Mutational analysis of an antibody Fv designed against an AlpA family regulator

The target is an AlpA family transcriptional regulator from Betaproteobacteria, possibly a single domain of the full protein. The site combines its N-terminal loop, a short proline-containing loop with the flanking helices, and a helical region near the C terminus.

Target sequence: MSKGIFIPATLPLTGKSRWSTIQKYSPVSRETFRKLSLKGRAPRPERMGIRCTYYDNQELHRWLKDPANYQSN

Starting Fv: VH: QVQLVQSGAEVKKPGASVKVSCKASGYTFTDNAINWVRQATGQGLEWMGGMKPNSGNTGYAQKFQGRVTMTTNTAISTAYMELSSLRSEDTAVYYCVRRGYILDGGVLLFQSDPWGQGTLVTVSS VL: QSVLTQPPSASGTPGQRVTISCSGSSSIIGSISISWYQQLPGTAPKLLIYSNNNRPSGVPDRFSGSKSGTSASLAIGGLQSEDEADYYCAAHDYSFNLLLVFGGGTRLTVL

The two are predicted to dock like this:
């Protein structure tokens, strides 16, 4: 194992995040993320009020660990 | 169609710095991270770090932490890697590589493609 | 210290099938995608296989990839003289979106 692998710890482990935070970590564009989410291949959106879309941080961590094989519950 | 074109070869003295550029075309530059990988003569591929142009988020291999800086100019779709305090063992070909992805039947598949052509940096007295 | 282990060399004669292995811990191989790269002498690496067993457009079908347990394999069927190159496996760790780990490389000689 190569020493020096960087592991950022800035995405919260609990609670919910909006795209402005998810964008920092996402391996894909916002539009691709939205398409994946609608198909159950990225975390499901949760609406909070009229214009706020959030995503569960535990599901985001699960997706980021293996985006290609993620399936939502 | 997607291309990464790097700056030309450089000759440097020990203790100097080098800044290699990598100009992207054929895709939306801010959609994908750029990785930097180097290869000393006769040696294998060594990941140096990566950077996301949309956020500026970077990750550096510990071996290079403190000596490497990765930046972008999104207006001209160009990534940069600067390595300081050069030593003779930094003599290598330096590559930029896009972290790409495709959707195949709704399945997300990742790939490091394309690679830049490489930039030879020679460090000698 | 390489996380992914490849044999340093392999060889074959034209028309043979050659297999190059890539092994690592179950936490690396079992949980993330493996890709394979060909590097012809004096050139940049070129993607051969992504996501364990997928070929990009333009890569001949005699190249194939597989993954099982703690090991991944690149197979080259119908070996040709132009296949003489260095071959690298790599793992992508997308949980922090920037990490790329390479195997040590395998030099393939075509006799």
């Amino acid at each position: 194992m190569s020493k020096g692998i960087f592991i950022p710890a800035t995405l919260p482990l609990t609670g919910k995040s909006r795209w402005s935070t998810i964008q920092k970590y996402s391996p894909v564009s916002r539009e691709t993320f939205r398409k994946l989410s609608l198909k159950g291949r990225a975390p499901r959106p949760e609406r909070m009020g009229i214009r706020c879309t959030y995503y569960d941080n535990q599901e985001l961590h699960r997706w980021l660990k293996d985006p290609a094989n993620y399936q939502s519950n | 169609q997607v291309q990464l074109v790097q700056s030309g070869a450089e000759v440097k003295k020990p203790g100097a710095s080098v800044k290699v550029s990598c100009k992207a075309s054929g895709y939306t530059f801010t959609d994908n991270a750029i990785n930097w990988v180097r290869q000393a003569t006769g040696q294998g591929l060594e990941w140096m770090g990566g950077m996301k142009p949309n956020s500026g988020n970077t990750g550096y291999a510990q071996k290079f932490q403190g000596r490497v800086t990765m930046t972008t100019n999104t207006a001209i779709s160009t990534a940069y890697m600067e390595l300081s305090s050069l030593r003779s063992e930094d003599t290598a070909v330096y590559y930029c590589v896009r972290r790409g992805y495709i959707l195949d039947g709704g399945v997300l598949l990742f790939q490091s493609d394309p690679w830049g052509q490489g930039t030879l940096v020679t460090v000698s007295s | 210290q390489s996380v992914l282990t490849q044999p340093p060399s392999a060889s074959g004669t034209p028309g043979q099938r050659v297999t190059i292995s890539c092994s690592g811990s179950s936490s690396i191989i079992g949980s993330i995608s493996i890709s394979w790269y060909q590097q012809l002498p004096g050139t940049a690496p070129k993607l051969l296989i992504y996501s364990n067993n997928n070929r990009p457009s333009g890569v001949p079908d005699r190249f194939s990839g597989s993954k099982s347990g703690t090991s991944a394999s690149l197979a080259i069927g119908g070996l040709q003289s132009e296949d003489e190159a260095d071959y690298y496996c790599a793992a992508h760790d997308y949980s922090f979106n920037l990490l790329l780990v390479f195997g040590g490389g395998t030099r393939l000689t075509v006799l």

All structures, and all gains, losses and neutral effects described here, are computed rather than measured. Numbering runs sequentially along each chain and follows no antibody scheme. Binder residues are marked VH or VL, and each variant is compared with the baseline, the best design up to that point.

In the starting model, CDR-H3 covers target P27, V28, T32, L36 and P67, and CDR-H2 meets target K24 and S26. CDR-L3 spans from the N-terminal loop to target L64, K65 and P67.

(1) VH Y101S + VL S95D. VH Y101 rests against target V28 and T32 and hydrogen-bonds to S29, while VL S95 contacts target K65 and shares a backbone hydrogen bond with L64. The model indicates that the pair weakens the interface, and the baseline is kept. The variant cannot be placed reliably on the target. Removal of the ring or addition of a charge at the interface could be responsible, but the two effects are not separated.

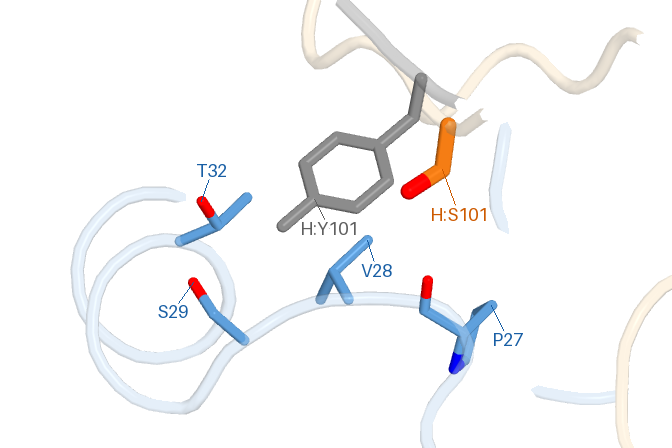
VH Y101S laid onto the earlier design's pose near target P27, V28, S29 and T32, with the old side chain gray, the new one orange and target residues blue. Here and below, any dashes link polar atoms that lie close in one sampled model; the discussion ignores those that don't recur across predictions.

(2) VH L109F + VL I32Y + VL V101E. None of the original residues makes a persistent target contact. Predicted binding is greatly improved, and this variant becomes the baseline. VH F109 now lies against target A68 and VL Y32 against target K65, while VL E101 has no stable partner. The pose shifts, and VH L108 gains contact with target W63 and a backbone hydrogen bond to A68, although bonds to target G4 and the S29 backbone are lost. Closer engagement of the C-terminal region probably explains the gain, which cannot be assigned to one mutation.

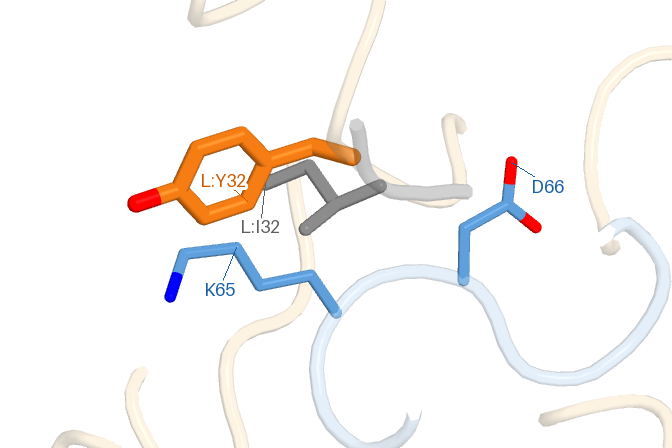
VL I32Y beside target K65 and D66, with the old binder laid onto the new pose.

(3) VH D31E + VH L108Y + VL N97L. VH L108 sits among target V28, L36, W63 and P67, with its backbone bonded to A68. VH D31 only grazes target P27, as VL N97 does target A9, K24 and Y25. Computed affinity comes out far behind the baseline, and the mutations are discarded. No dependable pose emerges. Tyrosine may fit poorly in the hydrophobic recess that holds leucine, although the other mutations could contribute.

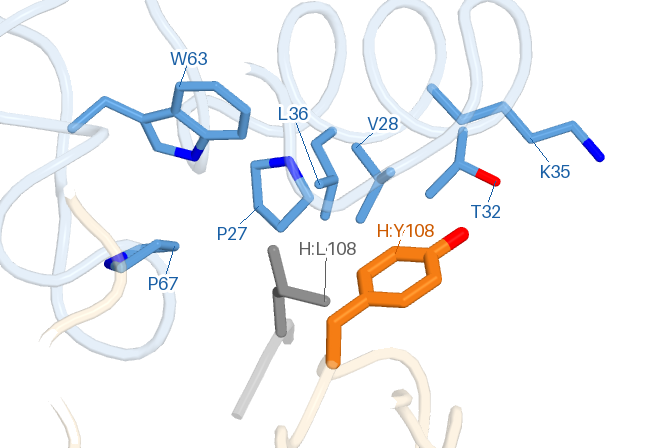
VH L108Y among target P27, V28, T32, K35, L36, W63 and P67.

(4) VH F110Y. The phenylalanine contacts target P27, L64 and P67. According to the model, the mutation strengthens the interface, and it is carried forward. Tyrosine preserves these contacts and adds a hydrogen bond to the backbone of target L64. Since the hydroxyl is the only chemical difference, this bond is the likely source of the gain.

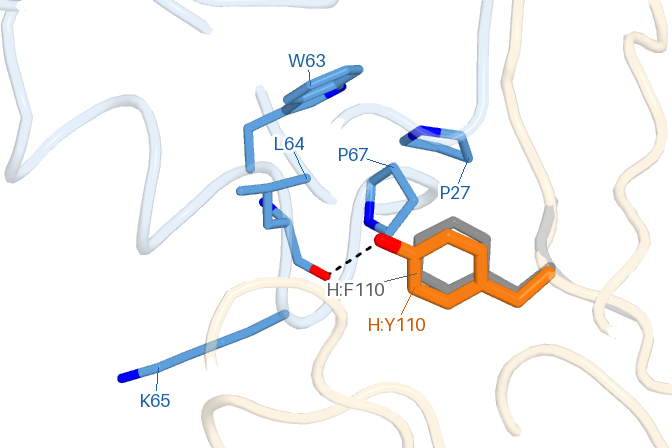
VH F110Y with target P27, W63, L64, K65 and P67.

(5) VH L103H + VH F109I. VH L103 lies on target T32 and L36, and VH F109 on target A68. Predicted binding is severely impaired, so the baseline stands. The model finds no reliable arrangement for the complex. A more polar histidine and a β-branched isoleucine could each disturb how CDR-H3 sits on these largely nonpolar surfaces.

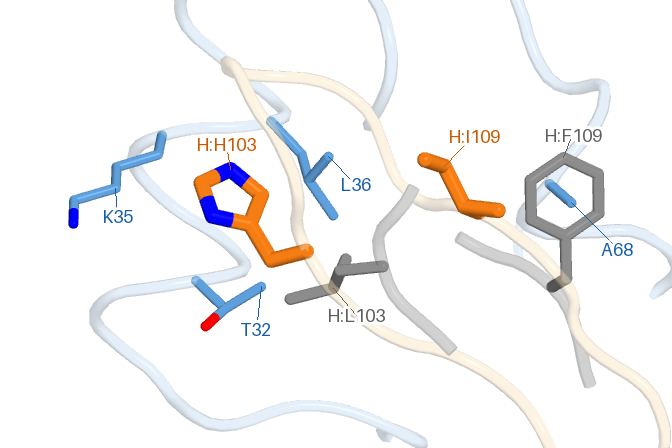
VH L103H + VH F109I with target T32, K35, L36 and A68.

(6) VH Y101T + VH V107K. In the baseline, VH Y101 contacts target P27 and V28, and VH V107 contacts target A68. Modelled affinity comes out ahead, and both mutations enter the baseline. VH T101 retains target P27, and VH K107 retains target A68 despite approaching the like-charged R41. In the shifted pose, VH N32 bonds to the target P27 backbone and VH D31 meets target S29, while VH L103 leaves target T32 and L36. The smaller threonine may let CDR-H1 settle closer, but neither mutation is tested alone.

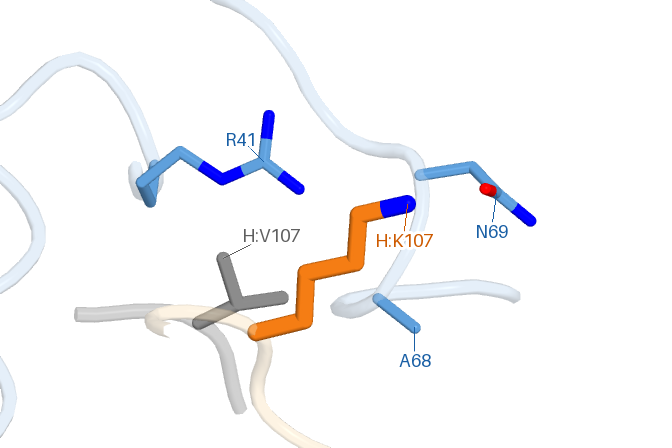
VH V107K near target R41, A68 and N69.

(7) VH N54S. The asparagine makes only marginal contact with target Q23 and K24. The model leaves the strength of the interface about the same, and the baseline is retained. VH S54 forms a backbone hydrogen bond with target Q23, but the pose shifts and CDR-H1 loses its interactions with target P27 and S29. These changes plausibly cancel.

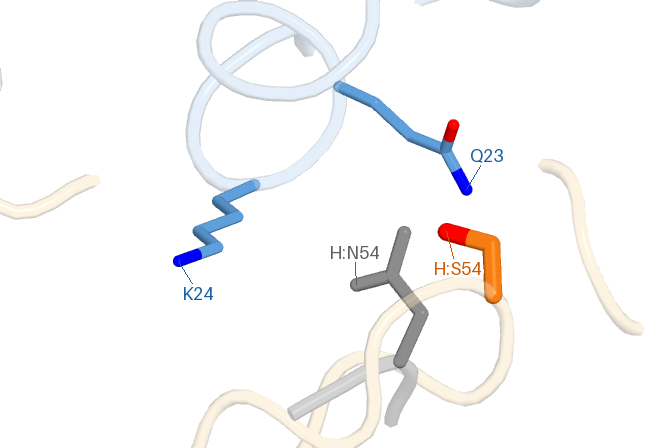
VH N54S beside target Q23 and K24.

(8) VH G106R. The glycine lightly touches target R41. Binding is predicted to be impaired, and the mutation is not kept. The new arginine lies against target R41 and makes a backbone hydrogen bond to it, while the pose moves and the CDR-H1 interactions with target P27 and S29 disappear. Charge repulsion, or the loss of glycine's backbone freedom, may outweigh the added contact.

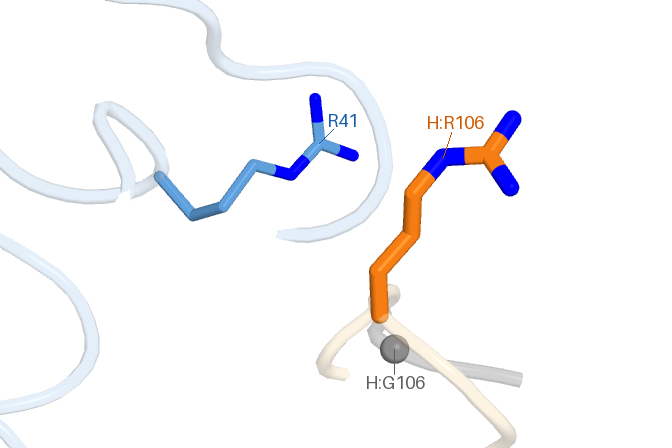
VH G106R next to target R41.

(9) VH G59S + VL Y32F. VH G59 skims target F6 and P8, and VL Y32 no longer has a persistent contact in this baseline. Computed affinity comes out about even, and neither mutation is adopted. VH S59 remains marginal and VL F32 unengaged, suggesting that a hydroxyl matters little at these peripheral positions.

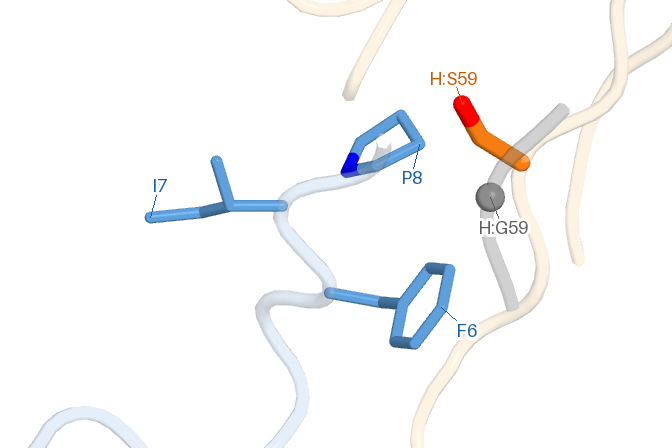
VH G59S near target F6, I7 and P8.

(10) VH D31W. The aspartate contacts target S29. The model rates the interface as essentially unchanged in strength, and the baseline stays. Tryptophan spreads over target W19, Q23, V28 and S29, but the pose shifts and VH N32 loses its bond to the target P27 backbone. That loss may offset the broader packing.

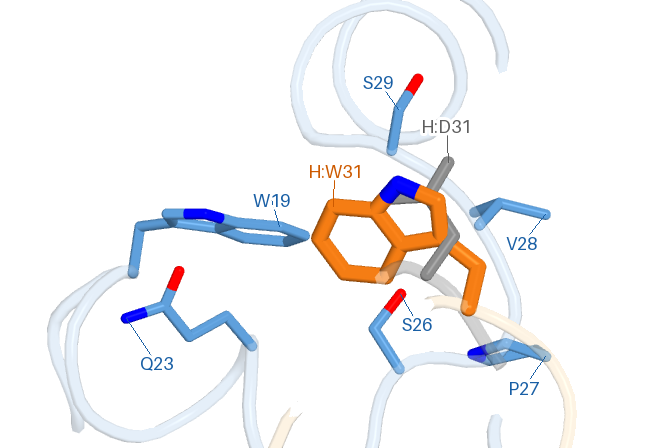
VH D31W with target W19, Q23, S26, P27, V28 and S29.

(11) VH G106E + VH Y110D + VL Y32F. VH Y110 rests on target P27 and P67 and bonds to the L64 backbone. VH G106 grazes target R41, and VL Y32 has no stable partner. Predicted binding is greatly impaired, and the set is dropped. No trustworthy pose is obtained. The likeliest cause is a carboxylate replacing the ring between two target prolines, though loss of the glycine may also matter. VL Y32F, part of neutral variant 9, is less suspect.

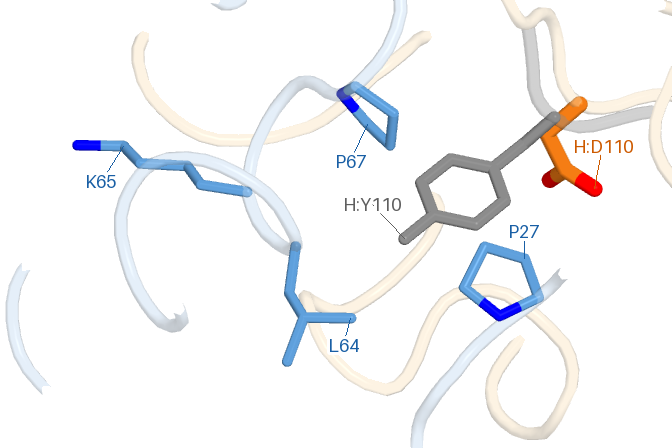
VH Y110D with target P27, L64, K65 and P67.

(12) VH L108I. The leucine contacts target V28, L36 and P67 and shares a backbone hydrogen bond with A68. Expected affinity falls far behind the baseline, and leucine is retained. Isoleucine keeps all these partners and also reaches target W63, so the local contacts do not explain the result. The pose shifts, exchanging several interactions elsewhere and losing those of CDR-H1 with target P27 and S29. Branching next to the backbone may strain the loop.

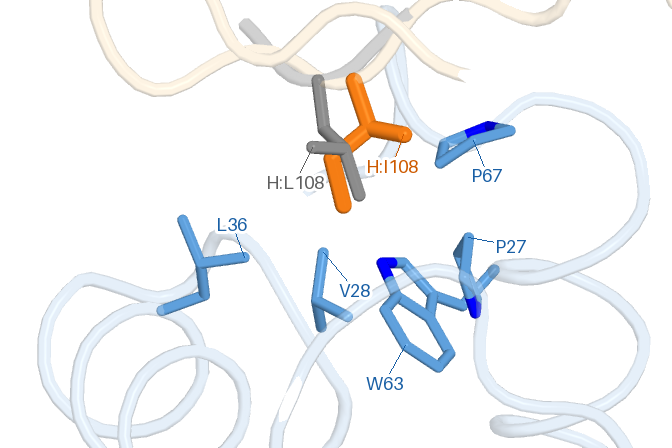
VH L108I among target P27, V28, L36, W63 and P67.

(13) VH N57L + VH T58W + VL D93I. VH N57 contacts target Y25, VH T58 just reaches target F6 and P8, and VL D93 has no lasting contact. The model predicts a stronger interface, and the variant becomes the baseline. VH L57 stays on target Y25, VH W58 covers target F6 and P8, and VL I93 remains unengaged. As the pose adjusts, VL Y94 bonds to target H61 and VL F96 reaches target L11. Better burial of the hydrophobic N-terminal loop is a plausible reason, with individual contributions unresolved.

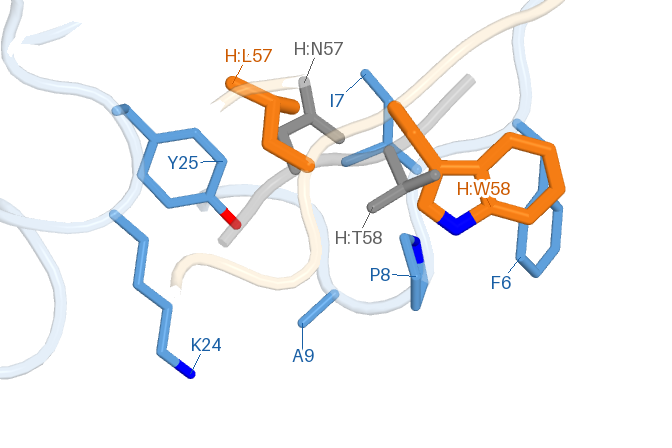
VH N57L + VH T58W with target F6, I7, P8, A9, K24 and Y25.

(14) VH D31N + VH W58M. VH D31 now only brushes target S26 through S29, while VH W58 lies on target F6 and P8. Predicted binding is essentially unchanged, and the baseline is kept. Both new side chains touch the target only lightly. However, VH Y60 meets target F6 and VH S55 bonds to the target K24 backbone, which may compensate for the missing indole.

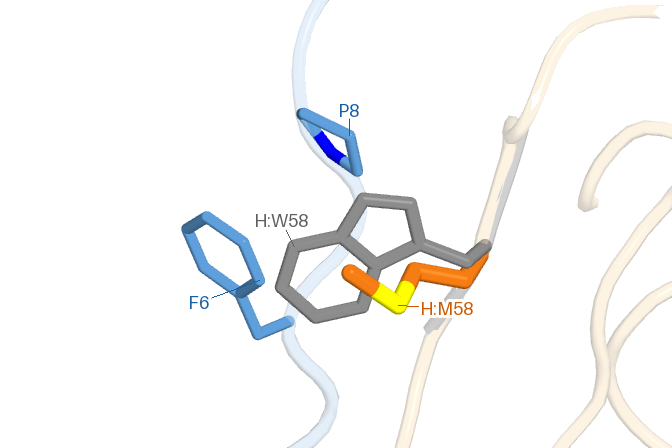
VH W58M beside target F6 and P8.

(15) VH L57N + VH T101Y + VL E101V. Each mutation restores a starting residue. In the baseline, VH L57 contacts target Y25, VH T101 contacts target P27, and VL E101 forms a salt bridge with target K3. Computed affinity comes out far behind, and the reversions are rejected. VH N57 keeps target Y25 and bonds to the K24 backbone, and VH Y101 covers target P27 and V28. Against this, the salt bridge disappears, as does the bond from VH N32 to target P27. These losses may dominate, but no reversion is isolated.

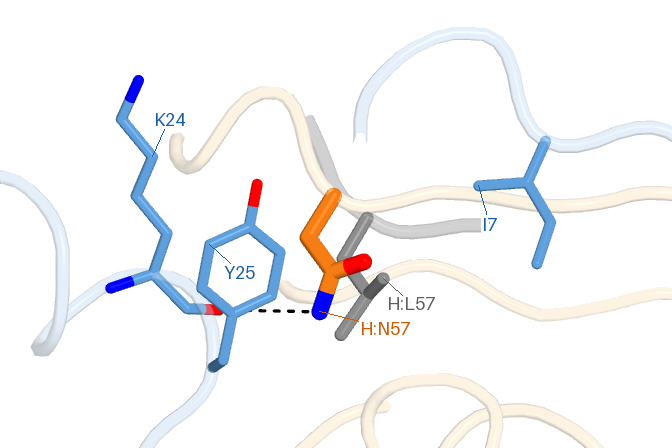
VH L57N near target I7, K24 and Y25.

The best design overall is variant 13, which is predicted to bind far better than the starting Fv. It accumulates the mutations of variants 2, 4, 6 and 13: N57L + T58W + Y101T + V107K + L109F + F110Y in VH, and I32Y + D93I + V101E in VL.

Final Fv: VH: QVQLVQSGAEVKKPGASVKVSCKASGYTFTDNAINWVRQATGQGLEWMGGMKPNSGLWGYAQKFQGRVTMTTNTAISTAYMELSSLRSEDTAVYYCVRRGTILDGGKLFYQSDPWGQGTLVTVSS VL: QSVLTQPPSASGTPGQRVTISCSGSSSIIGSYSISWYQQLPGTAPKLLIYSNNNRPSGVPDRFSGSKSGTSASLAIGGLQSEDEADYYCAAHIYSFNLLLEFGGGTRLTVL

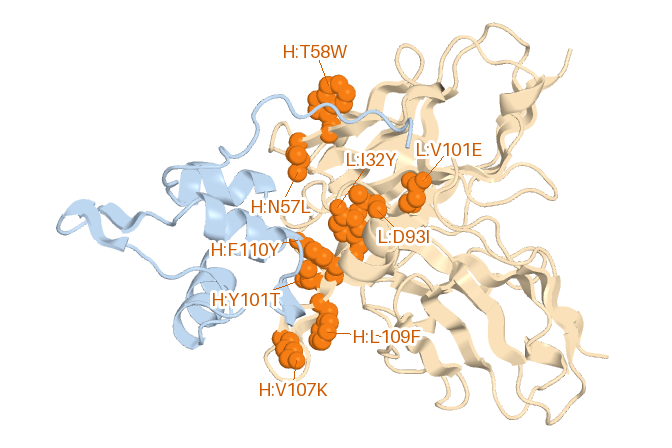
The whole final complex, with the target pale blue, the binder pale orange and side chains that differ from the start shown as orange spheres.

For this target, the predictions favor a CDR-H3 fitted to the hydrophobic surface of target P27, V28, L36, L64, P67 and A68. The clearest preferences, each supported by a single mutation, are leucine at VH 108 and tyrosine at VH 110, where the ring packs and the hydroxyl can reach the target backbone. Phenylalanine at VH 109 and threonine at VH 101 are favored only as parts of combinations.

Around this core, the models favor nonpolar side chains at VH 57 and VH 58, facing target Y25, F6 and P8, although tryptophan at VH 58 appears replaceable. They also place the aromatic VL Y94 and F96 against target H61 and L64, and an acidic VL 101 opposite target K3. VH 31, VH 54 and VH 59 tolerate certain substitutions without predicted benefit. The predictions argue against isoleucine at VH 108 and arginine at VH 106 beside target R41, even though lysine is accommodated at VH 107. With less certainty, they also disfavor tyrosine at VH 108, aspartate at VH 110, and the pairs VH L103H + VH F109I and VH Y101S + VL S95D.